Side-chain preferences of a nanobody against the sulfur carrier protein ThiS

A lone arginine, set on a loop, supplies the only positively charged side chain of the site considered here on bacterial ThiS. The site also takes in a hydrophobic patch, several acidic residues, and a strand that runs out into a glycine-rich tail. The binder is a nanobody of 121 residues. All structures are models, and each verdict on whether a swap strengthens, weakens or maintains binding comes from calculation, not experiment.

The target sequence is: MMELTVNGKKQQFENVSNIIDLLNALEIQRDQVAVMVNGDVIRRADHPTTQLHDGDAVEIITIVGGGA

The starting nanobody is: QVQLQESGGGLVQAGGSLRLSCAASRSLDNIFMVNWYRQPPGMQRELVATILGSGKTNYADSVKGRFTISRDRARNTVYLQMNSLKPEDTGVYYCNALWRLPNGYSAEEYWGQGTQVTVSS

In silico complex, binder last:
């Protein structure tokens, strides 16, 4: 059982150890977001190797197209 | 509308240097990240370098030690210094910039038109 603050809201997770696990638990498509952990933007290539720990603050930012 | 204008591309001999510029029509104050991508002939676009709003940088393994990304906030411009160029570095280089939206949950993505870099042997 791990507690994370996701977009400012505390949530409890089972079976989450890295960013990919978190995105899967939240049913978020990896290619449509940017992820920050404790104020640091984590590149997509680093998601599988970036471990999360109890109490981490995670921001998941939706990327939208700027042209319209 | 935000515009990104790349410049600085051209033809250069192997071992040479070029500096690419990406001039933004919007202040970099709320910038989330700026990326340089390249598309070699007949290949998919690939990420080359990133600079975050914090100033932290990351590089593809193929360019580490040769390329440096930097920014000039006063001129709203991001640079890619490319040294020790190889024919494999040939391609169209694209500036890609993301600004955070005021809601804090989203970022808008913009692309430049690209600038050609050709490295002859």

Residues are numbered sequentially along each chain, not by an antibody scheme. At the outset, the nanobody's CDR1 rests on target Ala34, Met36 and Val41, CDR2 meets Val41 and Arg43, and CDR3 hydrogen-bonds to the backbone of Thr62, Val64 and Gly66. Every swap is made in the nanobody, and each mutant is compared with the template, the best design up to that point.

1. Asn35Arg, in CDR1, is computed to be neutral and is not retained. Asn35 only grazes target Arg43, and the arginine finds no stable partner. Binder Lys56 gains a salt bridge to target Asp40, but Phe32 loses target Ala34 and Val41 and Asn58 leaves Arg43, so gains and losses may cancel.

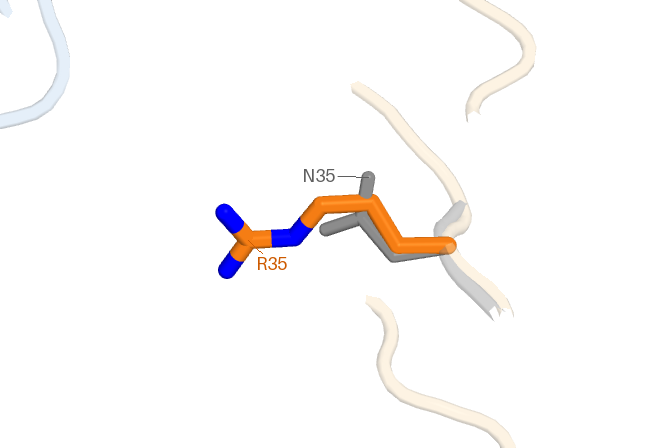
Asn35Arg with the old binder laid onto the new pose, the old side chain gray and the new orange; target residues, blue in the close-ups, are too distant to be drawn here. Dashes in these pictures mark polar contacts in a single prediction; a bond that most other predictions lack is treated as absent in the text.

2. Phe32Met, also in CDR1, is computed to be favorable and becomes the template. The ring lies against target Ala34, Met36 and Val41, whereas methionine gives up Ala34 and reaches Ile61. Binder Arg100 also settles on Ile61, although Glu109 leaves target Ile63. A flexible nonpolar chain probably fits this patch better than a rigid ring.

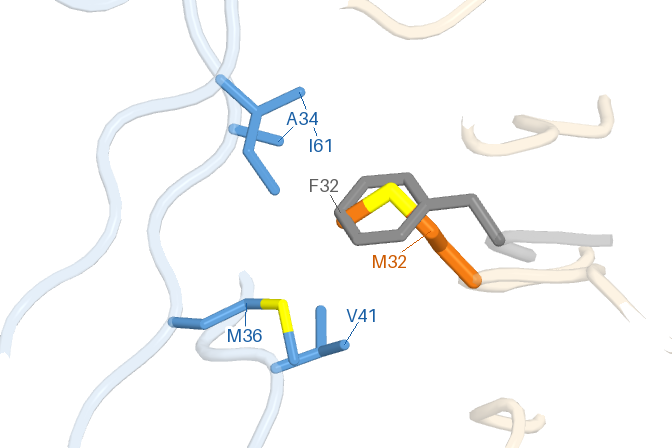
Phe32Met with target Ala34, Met36, Val41 and Ile61.

3. The pair Met33Ala/Asn58Asp, in CDR1 and CDR2, is computed to be unfavorable and is dropped. Asp58 adds a salt bridge to the packing on target Arg43, but brings its charge close to target Asp46. Ala33 loses a faint contact with target Val41, and binder Arg100 slips off Ile61. Repulsion may offset the new ion pair, though either swap could be responsible.

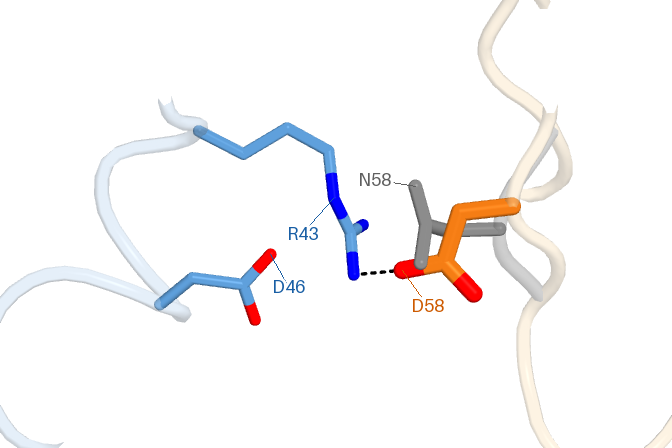
Asn58Asp with target Arg43 and Asp46.

4. For Arg100Phe, in CDR3, the computed result is essentially no change, and arginine stays. Its salt bridge to target Glu59 and packing on Ile61 give way to a ring against Met36, while binder Met32 picks up target Ala34 and Glu109 regains Ile63. Nonpolar contact apparently can stand in for the ion pair.

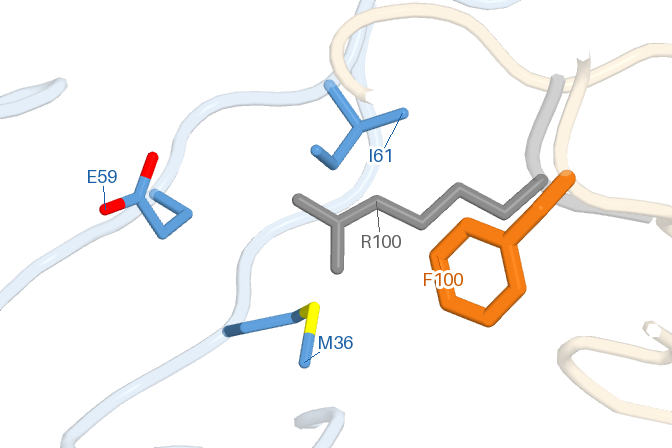
Arg100Phe with target Met36, Glu59 and Ile61.

5. Asn58Tyr is computed to be favorable, and this CDR2 swap enters the template. Both side chains lie against target Arg43, so the gain involves no new partner. An aromatic ring plausibly offers the arginine a broader surface, and it does so without placing a negative charge near target Asp46.

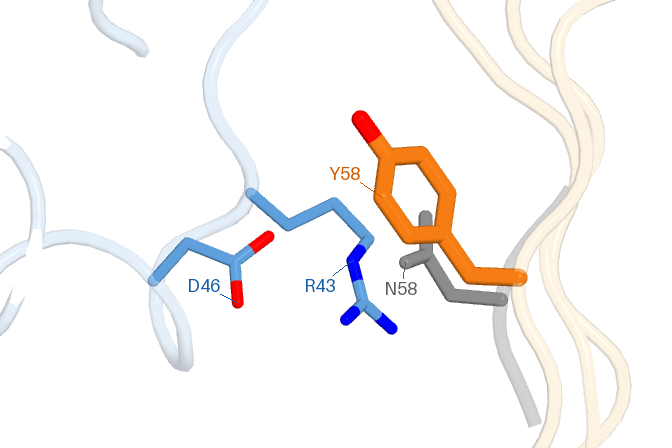
Asn58Tyr with target Arg43 and Asp46.

6. The CDR3 charge reversal Glu108Arg is predicted to leave binding much as it is, and the template stands. Glutamate brushes target Val64, Gly65 and Gly66, while arginine packs against Val64. This stretch of the tail has no charged side chain, which may explain the indifference.

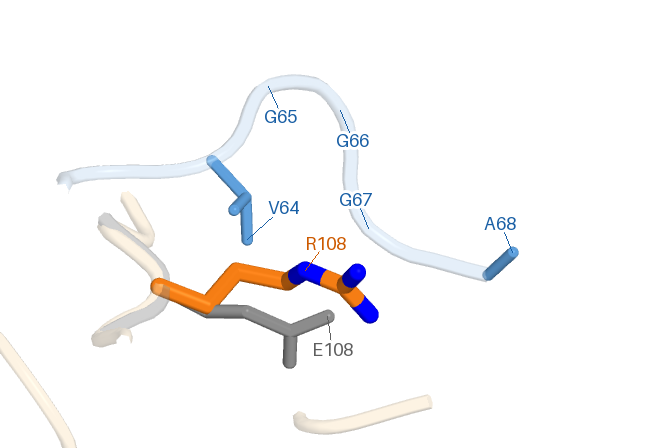
Glu108Arg with target Val64, Gly65, Gly66, Gly67 and Ala68.

7. Taken together, Thr50Glu/Arg100Lys/Ala107Gly/Glu108Phe are computed to be neutral, and the mutant is set aside. In CDR2, Glu50 adds a salt bridge to the packing on target Arg43, while neighboring Leu52 loses target Val41. In CDR3, Lys100 keeps target Glu59 and Ile61 and adds Met36, Gly107 preserves the backbone bonds to Thr62 and Val64, and Phe108 rests on Val64. Again, an acid paired with Arg43 comes with no net predicted gain.

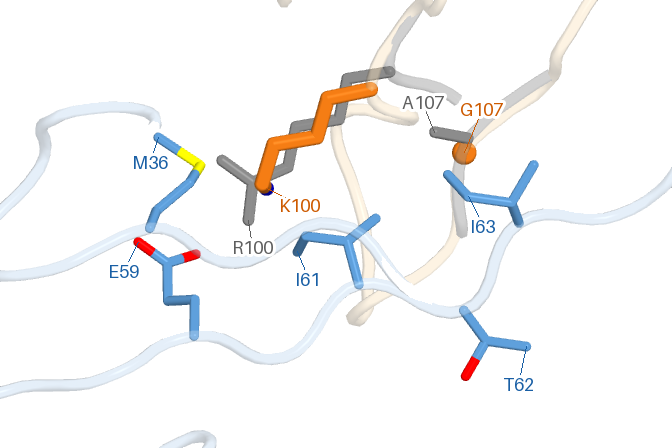
Ala107Gly and Arg100Lys with target Met36, Glu59, Ile61, Thr62 and Ile63.

8. Ser106Leu, in CDR3, makes little computed difference and is not adopted. Serine skims target Ile61, Thr62 and Val64; leucine packs on Thr62, and binder Glu109 makes a backbone bond to Val64. These additions seem too modest to matter in this template.

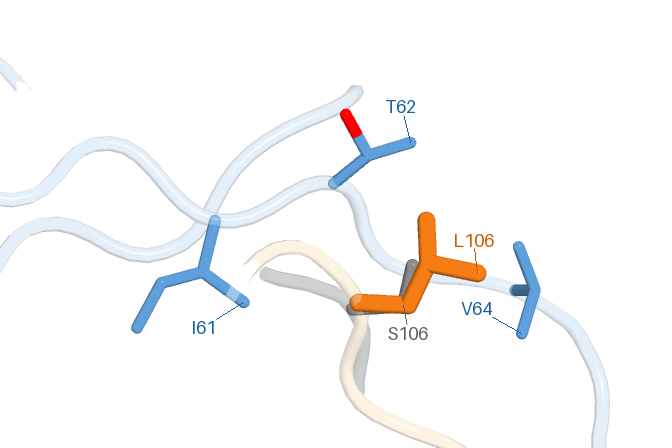
Ser106Leu with target Ile61, Thr62 and Val64.

9. Met32Leu/Ser54Asn/Asn103Asp/Glu108Arg, spanning all three CDRs, is computed to be favorable and replaces the template. Leu32 keeps target Val41 and Ile61 but releases Met36. Asn54 hydrogen-bonds to target Asp40, where serine had no lasting partner, and Arg108 packs on Val64. Position 103 makes no stable contact before or after, and binder Thr50 loses target Arg43. Glu108Arg was neutral alone, which hints that the other swaps matter, but none can be singled out.

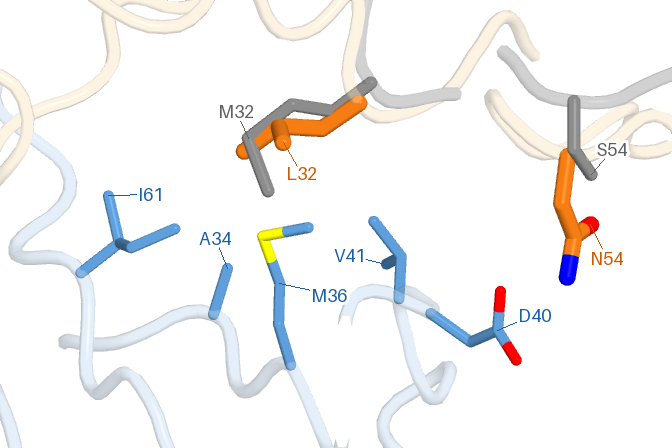
Met32Leu and Ser54Asn with target Ala34, Met36, Asp40, Val41 and Ile61.

10. Leu32Asp/Arg108Thr is computed to be strongly unfavorable and is discarded. No reliable pose emerges, so the new contacts cannot be described. Leu32 had covered target Val41 and Ile61, and Arg108 had lain on Val64. Since position 108 has tolerated quite different side chains, the likelier cause is a carboxylate placed against the hydrophobic patch, where shedding its water would be costly.

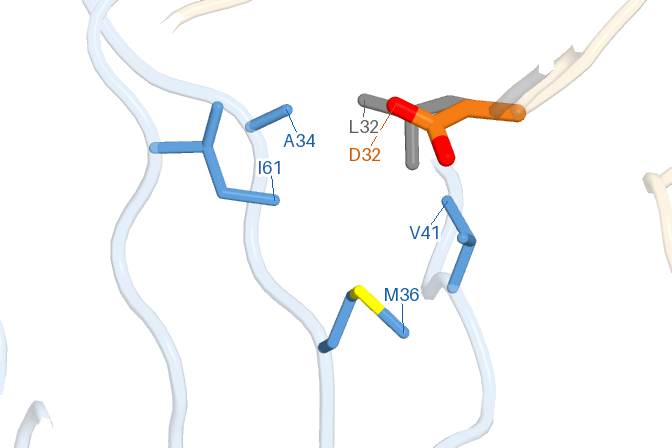
Leu32Asp with target Ala34, Met36, Val41 and Ile61.

11. The adjacent CDR3 swaps Ala107Met/Arg108Val are computed to be unfavorable, so the template is kept. Met107 retains the backbone bonds and spreads over target Val33, Ala34, Ile61, Thr62 and Ile63, while Val108 meets Gly65 instead of Val64. However, binder Leu98 loses target Ile63, and Asn54 its bond to Asp40. The methionine may crowd out existing packing, though its effect is not isolated.

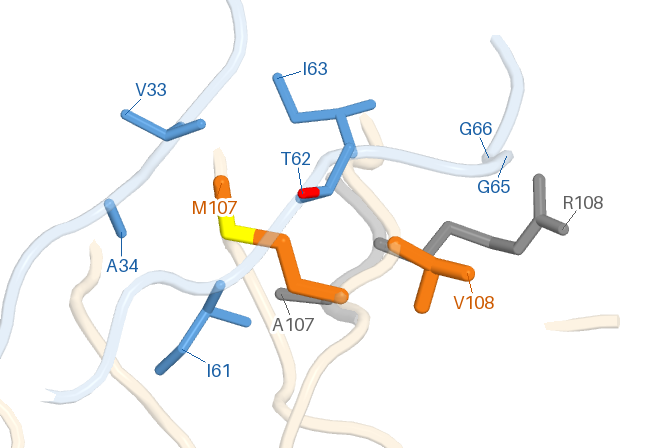
Ala107Met and Arg108Val with target Val33, Ala34, Ile61, Thr62, Ile63, Gly65 and Gly66.

12. Gly104Ser/Ser106Leu, also in CDR3, is computed to be favorable and is carried forward. Leu106 packs on target Thr62, which serine only skimmed, whereas Ser104 lacks even glycine's faint contact with Ile61. Between them, binder Tyr105 now hydrogen-bonds to the backbone of target Asn7 and packs on Asn7 and Glu59, although Asn54 loses Asp40. Ser106Leu was neutral in an earlier template, so the pair may act by shaping the loop to seat the tyrosine.

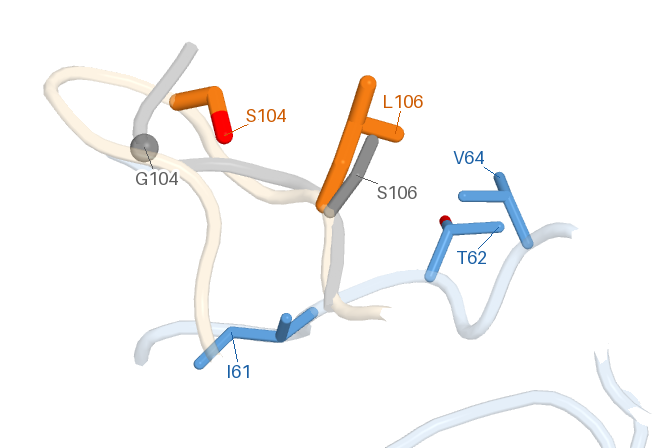
Ser106Leu and Gly104Ser with target Ile61, Thr62 and Val64.

13. With Asn54Lys, in CDR2, predicted binding is about unchanged, and asparagine remains. It now only grazes target Asp40, whereas lysine forms a salt bridge there and a hydrogen bond to the backbone of Gly39. Binder Arg108 also bonds to the backbone of target Gly65. Such polar contacts may barely repay the water they displace.

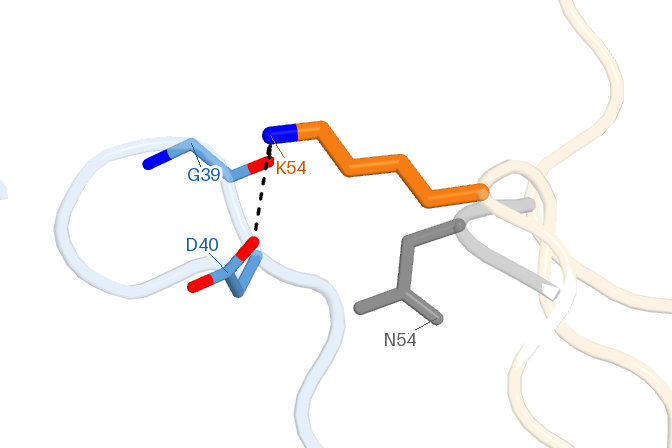
Asn54Lys with target Gly39 and Asp40.

14. Leu106Phe is computed to be neutral, leaving leucine in the template. The ring extends the packing from target Thr62 to Val64, but extra bulk at this CDR3 position appears to be merely tolerated.

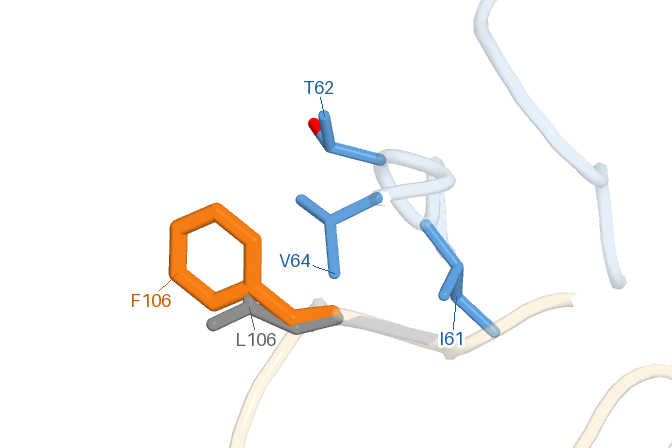
Leu106Phe with target Ile61, Thr62 and Val64.

15. For Arg100Asn/Tyr105Leu, both in CDR3, the computed effect is strongly unfavorable, and the mutant is rejected. Asn100 loses the salt bridge to target Glu59 and scarcely reaches Ile61. Leu105 keeps its backbone bond to Thr62 and its packing on Asn7, but loses Glu59 and the hydrogen bond to Asn7. New contacts from binder Arg108 and Glu109 to the tail do not compensate. Unlike phenylalanine or lysine, asparagine offers little packing at position 100, so both swaps may contribute.

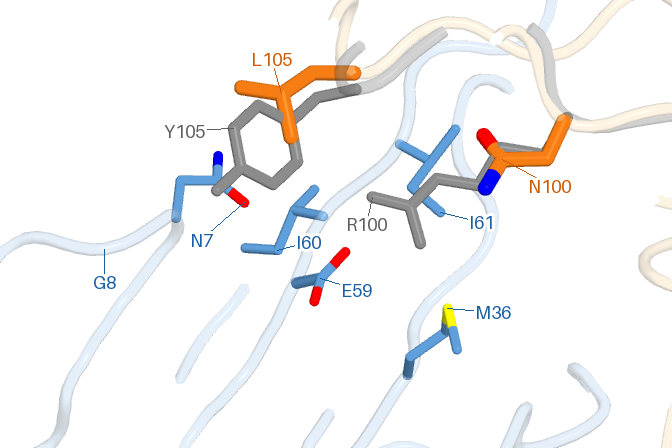
Tyr105Leu and Arg100Asn with target Asn7, Gly8, Met36, Glu59, Ile60 and Ile61.

16. Leu32Arg/Leu98Ile/Tyr105Lys/Leu106Met is computed to be highly unfavorable and goes no further. The model yields no trustworthy placement of the nanobody. The replaced residues had covered target Val41 and Ile61 (Leu32), Ile63 (Leu98), Asn7 and Glu59 (Tyr105), and Thr62 (Leu106). A charge at position 32 is again suspect, but the three CDR3 swaps could also be responsible.

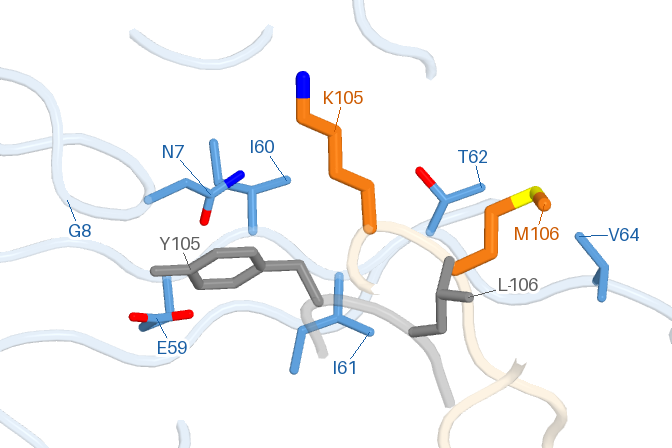
Tyr105Lys and Leu106Met with target Asn7, Gly8, Glu59, Ile60, Ile61, Thr62 and Val64.

17. Leu32Phe/Tyr58Asn/Leu106Ser/Arg108Glu, which restores four starting residues, is computed to be unfavorable by a wide margin and is not kept. Phe32 adds target Ala34 and Met36 to Val41 and Ile61, Asn58 still meets Arg43, and Glu108 still meets Val64. Only Ser106 loosens its contact, with Thr62. These contacts do not explain so large a drop, though it agrees with the earlier predicted gains on replacing Phe32 and Asn58.

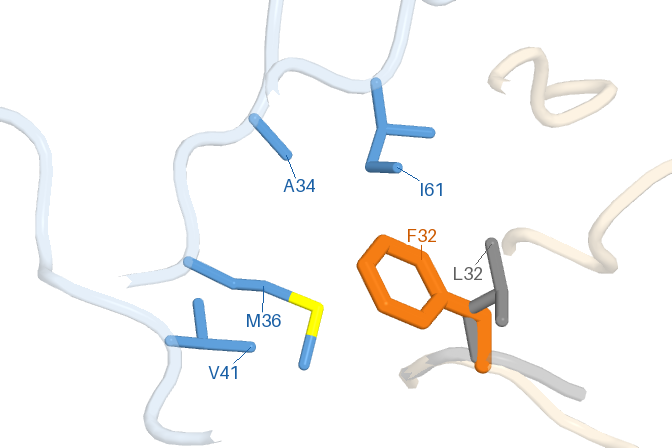
Leu32Phe, with the old binder laid onto the new pose, beside target Ala34, Met36, Val41 and Ile61.

18. Tyr105Leu/Leu106Gln is computed to be unfavorable, and the template holds. Leu105 again forfeits the hydrogen bond to target Asn7 and the packing on Glu59, while Gln106 lies on Val64 instead of Thr62. Binder Asn54 recovers its bond to target Asp40. Both mutants carrying Leu105 fare poorly, suggesting that the tyrosine matters, although it is never replaced alone.

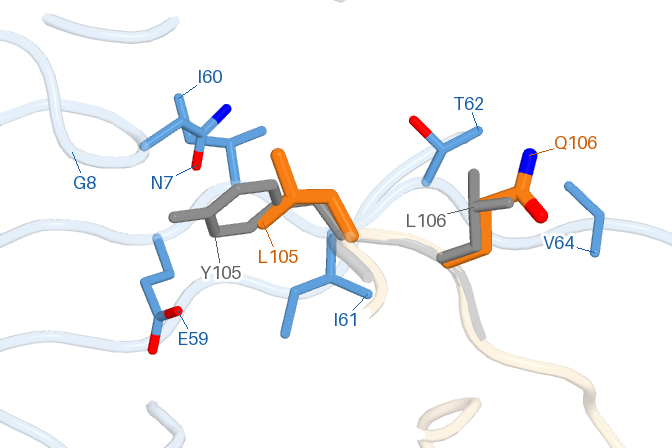
Tyr105Leu and Leu106Gln with target Asn7, Gly8, Glu59, Ile60, Ile61, Thr62 and Val64.

The best design overall is mutant 12, which carries Phe32Leu/Ser54Asn/Asn58Tyr/Asn103Asp/Gly104Ser/Ser106Leu/Glu108Arg relative to the start. It is predicted to bind far better than the starting nanobody, with a confidently modelled interface.

Its sequence is: QVQLQESGGGLVQAGGSLRLSCAASRSLDNILMVNWYRQPPGMQRELVATILGNGKTYYADSVKGRFTISRDRARNTVYLQMNSLKPEDTGVYYCNALWRLPDSYLAREYWGQGTQVTVSS

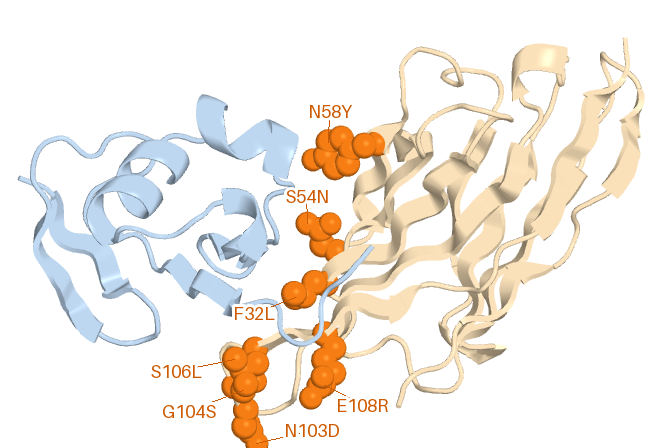
The final complex, with the target pale blue, the binder pale orange, and side chains that differ from the start as orange spheres.

Against ThiS, the predictions favor a nonpolar, nonaromatic side chain, leucine or methionine, at binder position 32 over target Val41 and Ile61, and tyrosine at 58 against Arg43. Binder Leu52 and Leu98 complete the packing on target Val41 and Ile63. In CDR3, the models favor backbone pairing with target Thr62 and Val64, a small residue at 107, and tyrosine at 105 reaching target Asn7 and Glu59, flanked by Ser104 and Leu106. Position 100 appears to need a long or bulky side chain, whether it pairs with target Glu59 or packs on Met36, while 54 and 108 are more permissive. The predictions argue against a charge at 32, an acid at 58 near target Asp46, bulk at 107, and shorter side chains at 100 and 105, although each of these was tried only alongside other swaps. Added salt bridges to target Asp40 or Arg43 bring no predicted gain in the mutants examined.